# Substitutions in a minibinder against a bacterial gamma carbonic anhydrase family protein

The target was a gamma carbonic anhydrase family protein from bacteria.

Target sequence: MNQFSINQHQPELADDVYVAPGAMVMGKVRMAEKSSLWFNSVLRGDNEMITLGEETNFQDLSMGHTDPGFPLTIGNRVTVGHNCILHGCSIEDDCLIGMGSIIMNGCRIGRGSIIGAGSILLENQEIPPFSLVVGSPGQVKKTYDEKIIEKIRISSSVYTARAAKFLQELERI

Starting binder sequence: GDEEEAVLGMSDEEFKRLVERVAKLIARYSDEFVELFKKYKDDREEVFDVMVVFANFHPEARPELFSLL

The predicted pose of the binder on its target:
């Protein structure tokens, strides 16, 4: 049992969403088709809305939360790597959030951007589309050509296929 | 950065060897990234961009991958 309601708000997950063992989803959370939550991840929707778009994967040990005025909106075909903290931010389509990243309230991550592993984006940072962001505090180091999206989509495509496989084949022992 | 400048600045012979080594490394992890890499293998900037994306997807490979530079 991985889903919980609070104050009459319950998660709204598309039929083909994968929620791995140990993942927890509660409250104001919406997950679109073919999105996935991996082992021991958390989406805590006890404040503002949390939205994950189609084919988005939210990997092991990552957590999403919000503050008043700061919903968490994650677009389509986004990869959120292992052990990330996404708090009250907006991530547009086709982004790759490197493992161990922390993204604070009010950040906006433009389409086709890559946040390098272990980066920390402070409150209200606005990242243009097609950016590479690295560091603590995160800074834009490079702007990509739009072809970067095809490269990023390999990650979401692999995880979409893996989620479909796990939905059918993962067995308790 | 310094890693990208290394790829852009190496000789054609060095670049061909890099491409062979990167392809071999990627093949240990993902058929999909191999197919993507083959599409872009003749373009230095694109090869580096594939390396960056691959390393974010497979961070355990990052030390070996960038040691090839």
């Amino acid at each position: 049992m991985n889903q919980f309601s609070i104050n009459q708000h319950q998660p709204e997950l598309a039929d083909d969403v994968y929620v791995a063992p140990g993942a927890m989803v509660m409250g104001k959370v919406r997950m679109a088709e073919k999105s996935s939550l991996w082992f021991n991840s958390v989406l805590r929707g006890d404040n503002e809305m949390i939205t994950l778009g189609e084919e988005t994967n939210f990997q092991d040990l990552s957590m999403g939360h919000t503050d008043p005025g700061f919903p968490l909106t994650i677009g389509n075909r986004v990869t959120v790597g292992h052990n990330c903290i996404l708090h009250g931010c907006s991530i547009e389509d086709d982004c790759l959030i490197g493992m161990g990243s922390i993204i604070m309230n009010g950040c906006r991550i433009g389409r086709g951007s890559i946040i390098g592993a272990g980066s920390i984006l402070l409150e209200n940072q606005e990242i243009p589309p097609f950016s590479l962001v690295v560091g603590s505090p995160g800074q834009v180091k490079k702007t990509y050509d739009e072809k970067i999206i095809e490269k990023i989509r390999i990650s979401s495509s692999v995880y979409t296929a893996r989620a479909a496989k796990f939905l059918q084949e993962l067995e308790r022992i | 950065g310094d890693e990208e400048e290394a790829v852009l600045g190496m000789s054609d012979e060095e670049f061909k060897r890099l491409v062979e080594r990167v392809a071999k490394l990627i093949a240990r992890y993902s058929d999909e990234f191999v197919e993507l890499f083959k599409k872009y293998k003749d373009d230095r900037e694109e090869v580096f961009d594939v390396m960056v994306v691959f390393a974010n997807f497979h961070p355990e490979a990052r030390p070996e991958l960038f040691s090839l530079l």

All structures and binding outcomes here were predicted by computer, and none came from an assay.

## Candidate 1: Asp for Glu4, Glu for Lys39, Val for Asp49

Here aspartate in place of the binder's Glu4, glutamate in place of Lys39 and valine in place of Asp49 sharply lowered predicted binding. In the starting design, Glu4 and Asp49 formed salt bridges with target Lys142, while Lys39 paired with target Glu150. The candidate had no reliable bound structure. Shortening one acid, deleting another and reversing a charge probably disrupted the pairing, though the effects could not be separated.

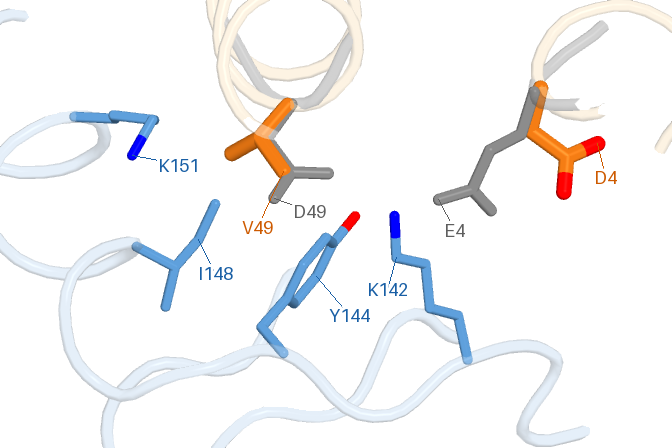
Valine in place of Asp49 and aspartate in place of Glu4, overlaid on the earlier pose, with old side chains gray, new ones orange and target Lys142, Tyr144, Ile148 and Lys151 blue. These views use one predicted model apiece and draw its polar contacts as dashes; a bond that most other predictions lack is treated as absent in the text.

## Candidate 2: Val for Asn56

The bottom line on valine in place of the binder's Asn56 was improved predicted binding. Asparagine had rested against target Leu96, and valine kept that contact while adding target Ile114. A small, branched hydrocarbon probably suited these nonpolar neighbors better than an amide, which is costly to take out of water. This candidate became the current lead.

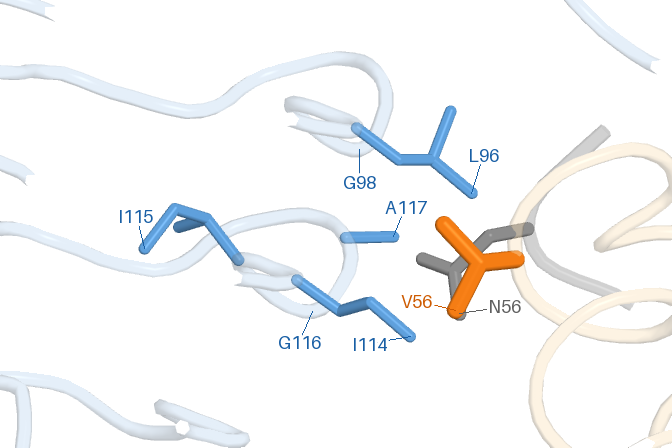
Valine in place of Asn56, near target Leu96, Ile114 and Ala117.

## Candidate 3: Asp for Leu36, Glu for Tyr40, Gln for Glu46

Versus the current lead, the binder with aspartate in place of Leu36, glutamate in place of Tyr40 and glutamine in place of Glu46 was predicted to be far weaker. Leu36 had lain against target Glu150, Lys151 and Ile154, Tyr40 had hydrogen-bonded to target Glu150, and Glu46 had paired with target Lys147 and Lys151. No dependable pose emerged. The new acids plausibly repelled Glu150, while neutral glutamine could not sustain salt bridges.

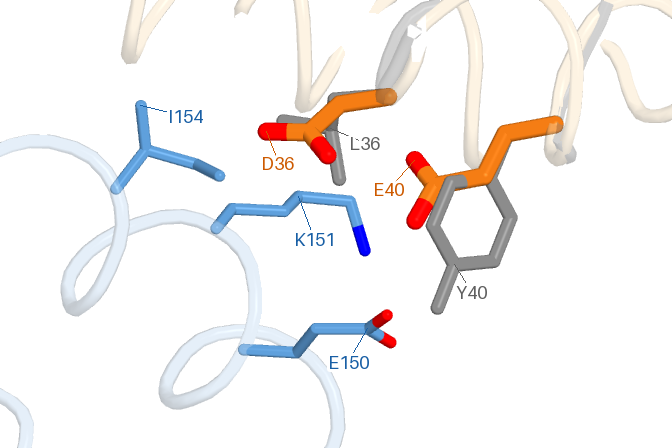
Aspartate in place of Leu36 and glutamate in place of Tyr40, overlaid on the earlier pose beside target Glu150, Lys151 and Ile154.

## Candidate 4: Tyr for Glu46, Met for Pro59

The binder bearing tyrosine in place of Glu46 and methionine in place of Pro59 was predicted to engage the target far less tightly than the current lead. Pro59 had sat against target Met99, and Glu46 had offered a negative charge to target Lys147 and Lys151. The new side chains could not be placed with confidence. Losing that charge was a reasonable suspect, but trading a rigid ring for a long, flexible chain may also have hurt.

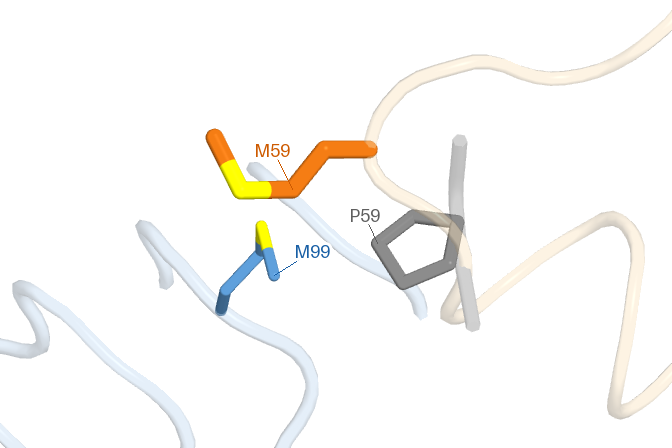
Methionine in place of Pro59, overlaid on the earlier pose next to target Met99.

## Candidate 5: Val for Leu36, Asn for Val56, Tyr for Phe66

Here valine in place of the binder's Leu36, asparagine in place of Val56 and tyrosine in place of Phe66 lowered computed binding. The shorter Val36 still reached target Ile154 but lost Glu150 and Lys151. Asn56 exchanged packing against target Leu96 and Ile114 for a hydrogen bond to the backbone of target Ala117. Binder position 66 made no lasting contact either way. The hydrogen bond apparently did not repay the lost packing.

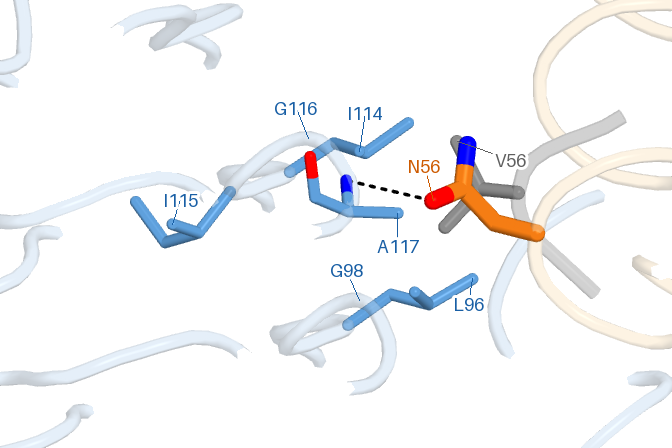
Asparagine in place of Val56, near target Leu96, Ile114 and Ala117.

## Candidate 6: Asp for Glu46

For aspartate in place of the binder's Glu46, the bottom line was much poorer predicted binding. Glutamate had formed salt bridges with target Lys147 and Lys151, whereas the aspartate version yielded no trustworthy complex. This substitution came alone and kept the charge, so the likely issue was geometry. With one methylene fewer, the carboxylate may have fallen short of the lysines.

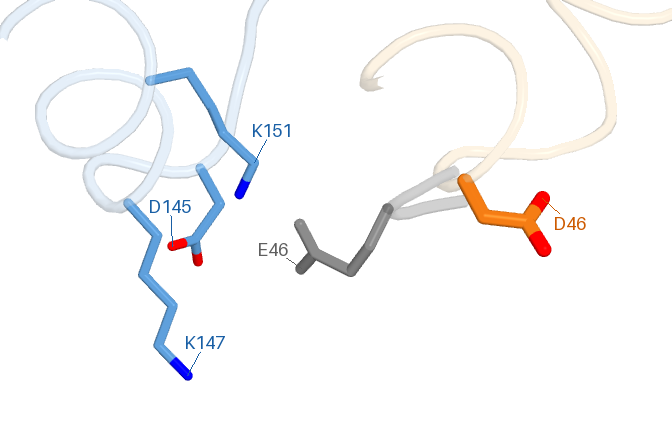
Aspartate in place of Glu46, with target Asp145, Lys147 and Lys151.

## Candidate 7: Ala for Glu5, Pro for Asp31

Against the current lead, the variant with alanine in place of Glu5 and proline in place of Asp31 was modelled as the stronger binder. Neither binder position touched the target consistently, before or after. Elsewhere, binder Phe57 gained contact with target Thr79, and binder Lys39 stopped packing against target Glu150. Those shifts did not clearly explain the gain. Both substitutions joined Val56 in the current lead.

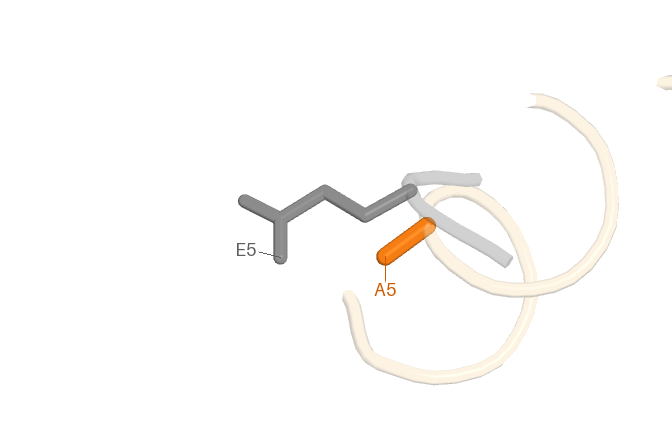
Alanine in place of Glu5, with no target residue near enough to draw.

## Candidate 8: Ala for Val50, Ala for Val52

The binder carrying alanine in place of both Val50 and Val52 was expected to hold the target much less tightly than the current lead. Ala50 still met target Lys151, but Ala52 lost the valine's glancing contact with target Leu132 and Tyr144. Packing also disappeared between binder Tyr40 and target Glu150, and between binder Phe57 and target Thr79. The valines' bulk may have helped seat the binder, with consequences beyond their immediate neighbors.

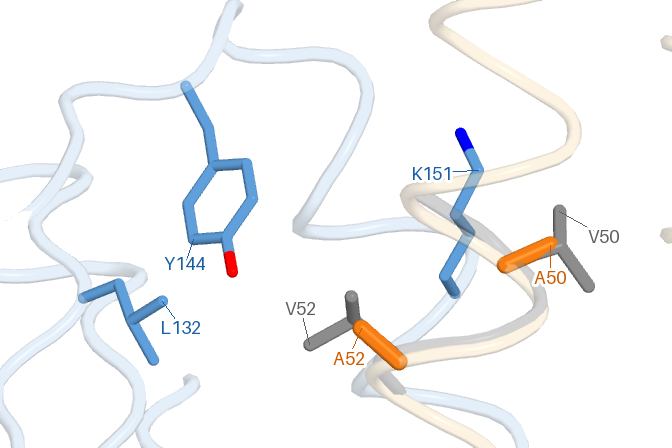
Alanine in place of Val50 and Val52, with target Leu132, Tyr144 and Lys151.

## Candidate 9: Lys for Glu35, Lys for Arg44, Asn for Val56

Here lysine in place of the binder's Glu35 and Arg44, together with asparagine in place of Val56, reduced predicted binding. Positions 35 and 44 had no persistent target partners in either design. Asn56 kept target Leu96 and hydrogen-bonded to the backbone of target Ala117, but lost Ile114. That fitted the preference for valine seen in candidate 2, although the lysines could have contributed.

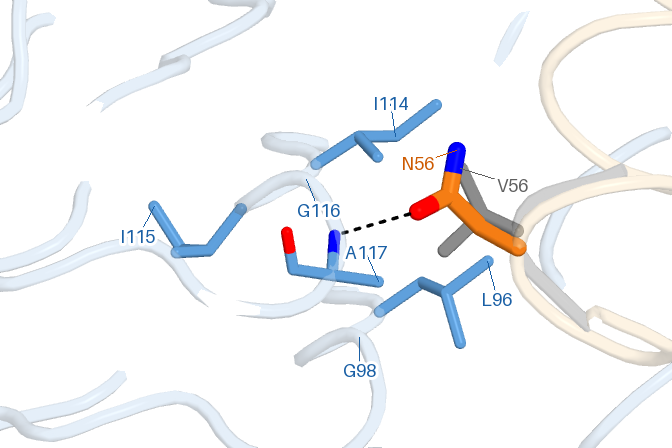
Asparagine in place of Val56, beside target Leu96, Ile114 and Ala117.

## Candidate 10: His for Tyr40, Tyr for Glu46, Phe for Asp49

The verdict on histidine in place of the binder's Tyr40, tyrosine in place of Glu46 and phenylalanine in place of Asp49 was far poorer computed binding. Tyr40 had hydrogen-bonded to target Glu150, and the acids had paired with target Lys142, Lys147 and Lys151. No convincing bound arrangement was found. Glu46 had also sat near the like-charged target Asp145, but any relief from removing it was probably outweighed by putting uncharged rings opposite the lysines.

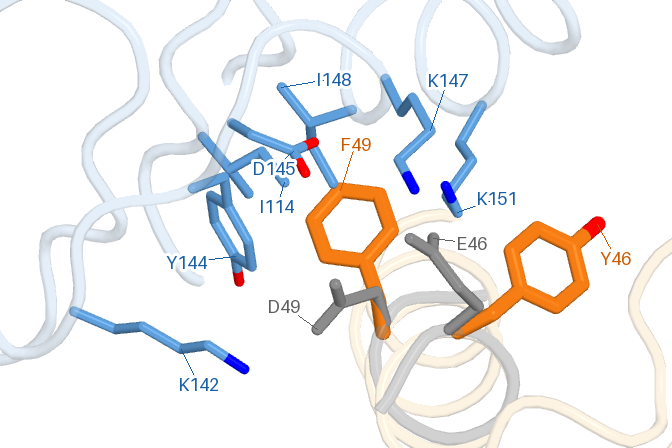
Phenylalanine in place of Asp49 and tyrosine in place of Glu46, overlaid on the earlier pose near target Lys142, Asp145, Lys147 and Lys151.

## Candidate 11: Arg for Glu20, Tyr for Phe48, Ala for Phe57

Versus the current lead, the variant with arginine in place of Glu20, tyrosine in place of Phe48 and alanine in place of Phe57 was predicted to be about as good a binder. Binder position 20 stayed off the interface, and either ring at 48 only grazed target Lys142. Phe57 had covered target Thr79, Ser155, Val158 and Tyr159, whereas alanine just brushed Leu96 and Ser155. Binder Glu46 also lost its close approach to target Asp145. Either the Phe57 ring contributed little or other changes offset its loss. Nothing was carried forward.

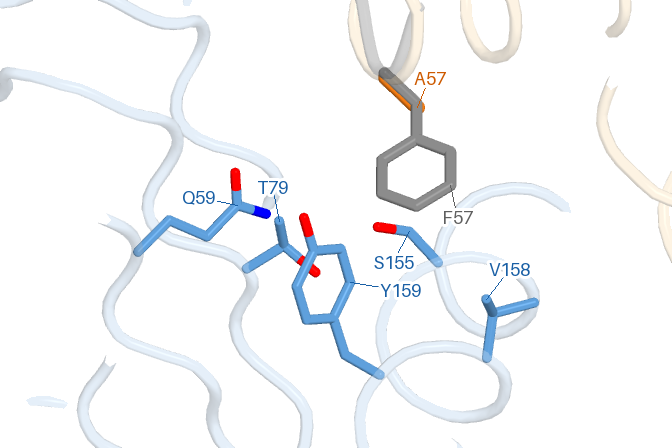
Alanine in place of Phe57, with target Thr79, Ser155, Val158 and Tyr159.

## Candidate 12: Glu for Lys38, Ala for Phe57

The binder bearing glutamate in place of Lys38 and alanine in place of Phe57 was modelled to engage the target about as tightly as the current lead, which was retained. Neither residue at 38 had a regular target partner, and Ala57 again only skimmed target Leu96 and Ser155. This strengthened the suspicion that the phenylalanine added little despite its broad contact.

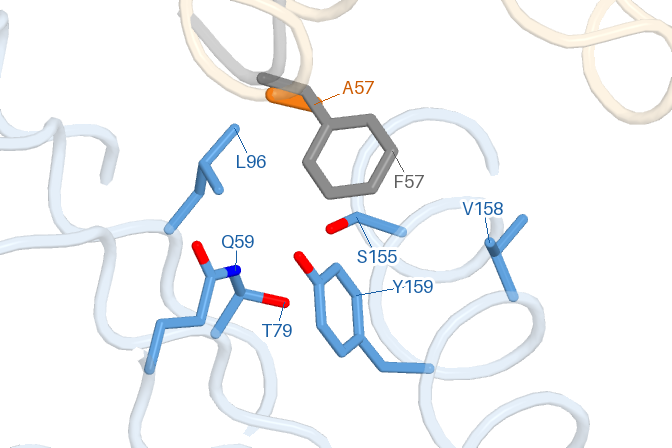
Alanine in place of Phe57, near target Thr79, Leu96, Ser155 and Tyr159.

## Candidate 13: Asp for Glu4, Glu for Asp49, Ile for Pro59

Here aspartate in place of the binder's Glu4, glutamate in place of Asp49 and isoleucine in place of Pro59 greatly lowered predicted binding. The original acids had shared target Lys142, with Asp49 also tucked against target Tyr144 and Lys151, while Pro59 met target Met99. The new complex was too uncertain to interpret. Since charge was preserved, altered acid lengths, the missing proline or both were plausible causes.

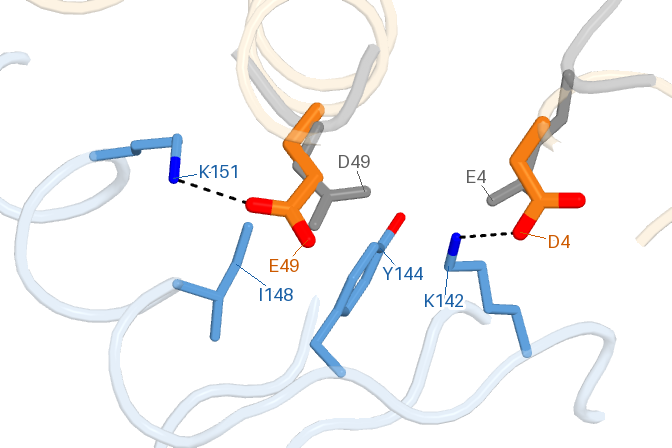
Glutamate in place of Asp49 and aspartate in place of Glu4, with target Lys142, Tyr144, Ile148 and Lys151.

## Candidate 14: Ala for Val34, Tyr for Phe48, Ala for Phe57

The bottom line on alanine in place of the binder's Val34, tyrosine in place of Phe48 and alanine in place of Phe57 was better predicted binding. Position 34 made no sustained contact before or after, position 48 still grazed target Lys142, and Ala57 gave up the ring's packing for faint contact with target Leu96 and Ser155. The contacts did not account for the improvement. Comparison with candidate 11 pointed toward Ala34, but it was not tested alone. All three substitutions entered the current lead.

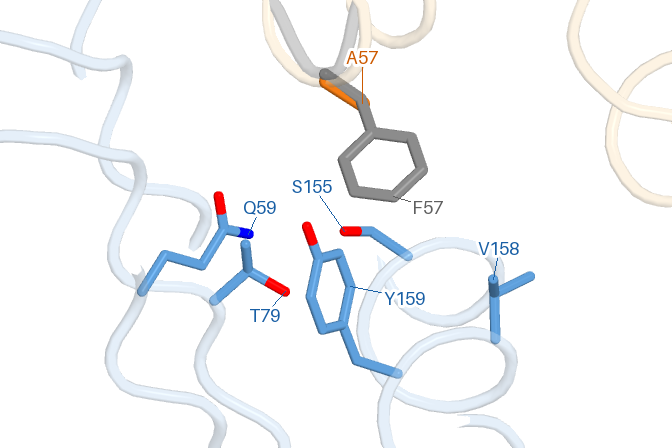
Alanine in place of Phe57, beside target Thr79, Ser155, Val158 and Tyr159.

## Candidate 15: Arg for Glu20

Compared with the current lead, the variant with arginine in place of Glu20 was computed to be a roughly equal binder. This position on the binder's second helix had no stable target contact with either charge, which probably explained the tolerance. The substitution was not kept.

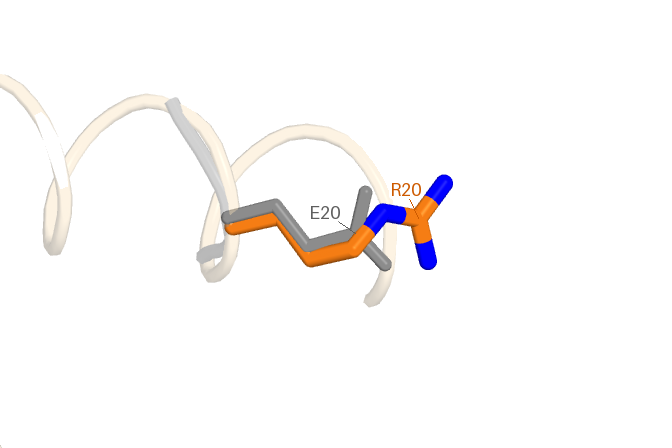
Arginine in place of Glu20, with no target residue close enough to show.

## Candidate 16: Glu for Ala6

The binder with glutamate in place of Ala6 was predicted to grip the target about as tightly as the current lead. Neither side chain, on the binder's first helix, settled against the target, so the added charge apparently found no partner there. The current lead stood.

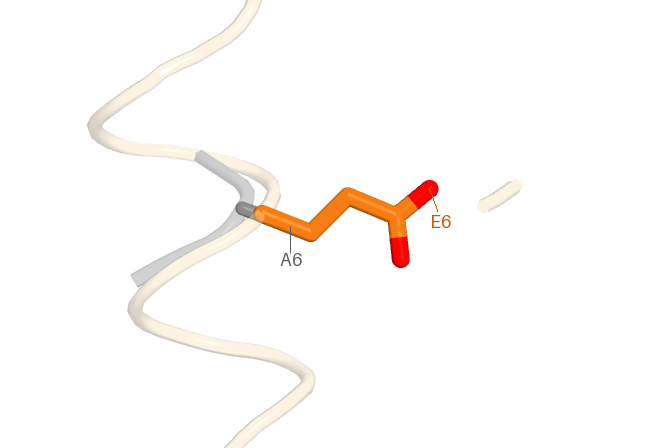
Glutamate in place of Ala6, with no target residue within drawing range.

## The final design and what this target wanted

Candidate 14 was the best overall, with far better predicted binding than the starting design and a confidently modelled interface. It carried the new residues Ala5, Pro31, Ala34, Tyr48, Val56 and Ala57.

Final binder sequence: GDEEAAVLGMSDEEFKRLVERVAKLIARYSPEFAELFKKYKDDREEVYDVMVVFAVAHPEARPELFSLL

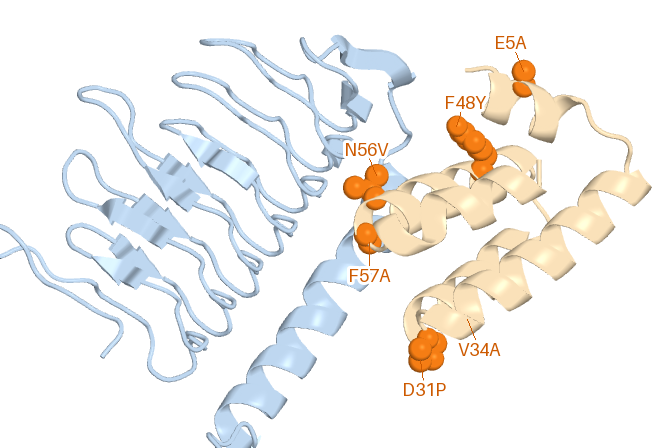
The whole final complex, with the target pale blue, the binder pale orange and side chains that differ from the start as orange spheres.

The predictions favored well-placed acids facing the target's lysines: binder Glu46 against target Lys147 and Lys151, and binder Glu4 and Asp49 against target Lys142. The evidence was clearest for Glu46, where even aspartate caused a large predicted loss. Target Glu150 took a salt bridge from binder Lys39 and a hydrogen bond from binder Tyr40, though those positions were only changed alongside others.

They also favored nonpolar packing, best demonstrated by binder Val56 against target Leu96 and Ile114. Binder Leu36 lay along target Glu150, Lys151 and Ile154, while binder Val50, Val52 and Pro59 met target Lys151, Leu132 and Met99, respectively. Binder Glu32, Phe33 and Val53 also packed against the target but were never varied. A large ring at binder position 57 appeared unnecessary, and positions 6 and 20 tolerated charge changes.

The changes to avoid, on these predictions, were removing or resizing the interface acids, putting negative charge opposite target Glu150, trimming the binder's Leu36 or its Val50 and Val52 pair, and returning binder position 56 to asparagine.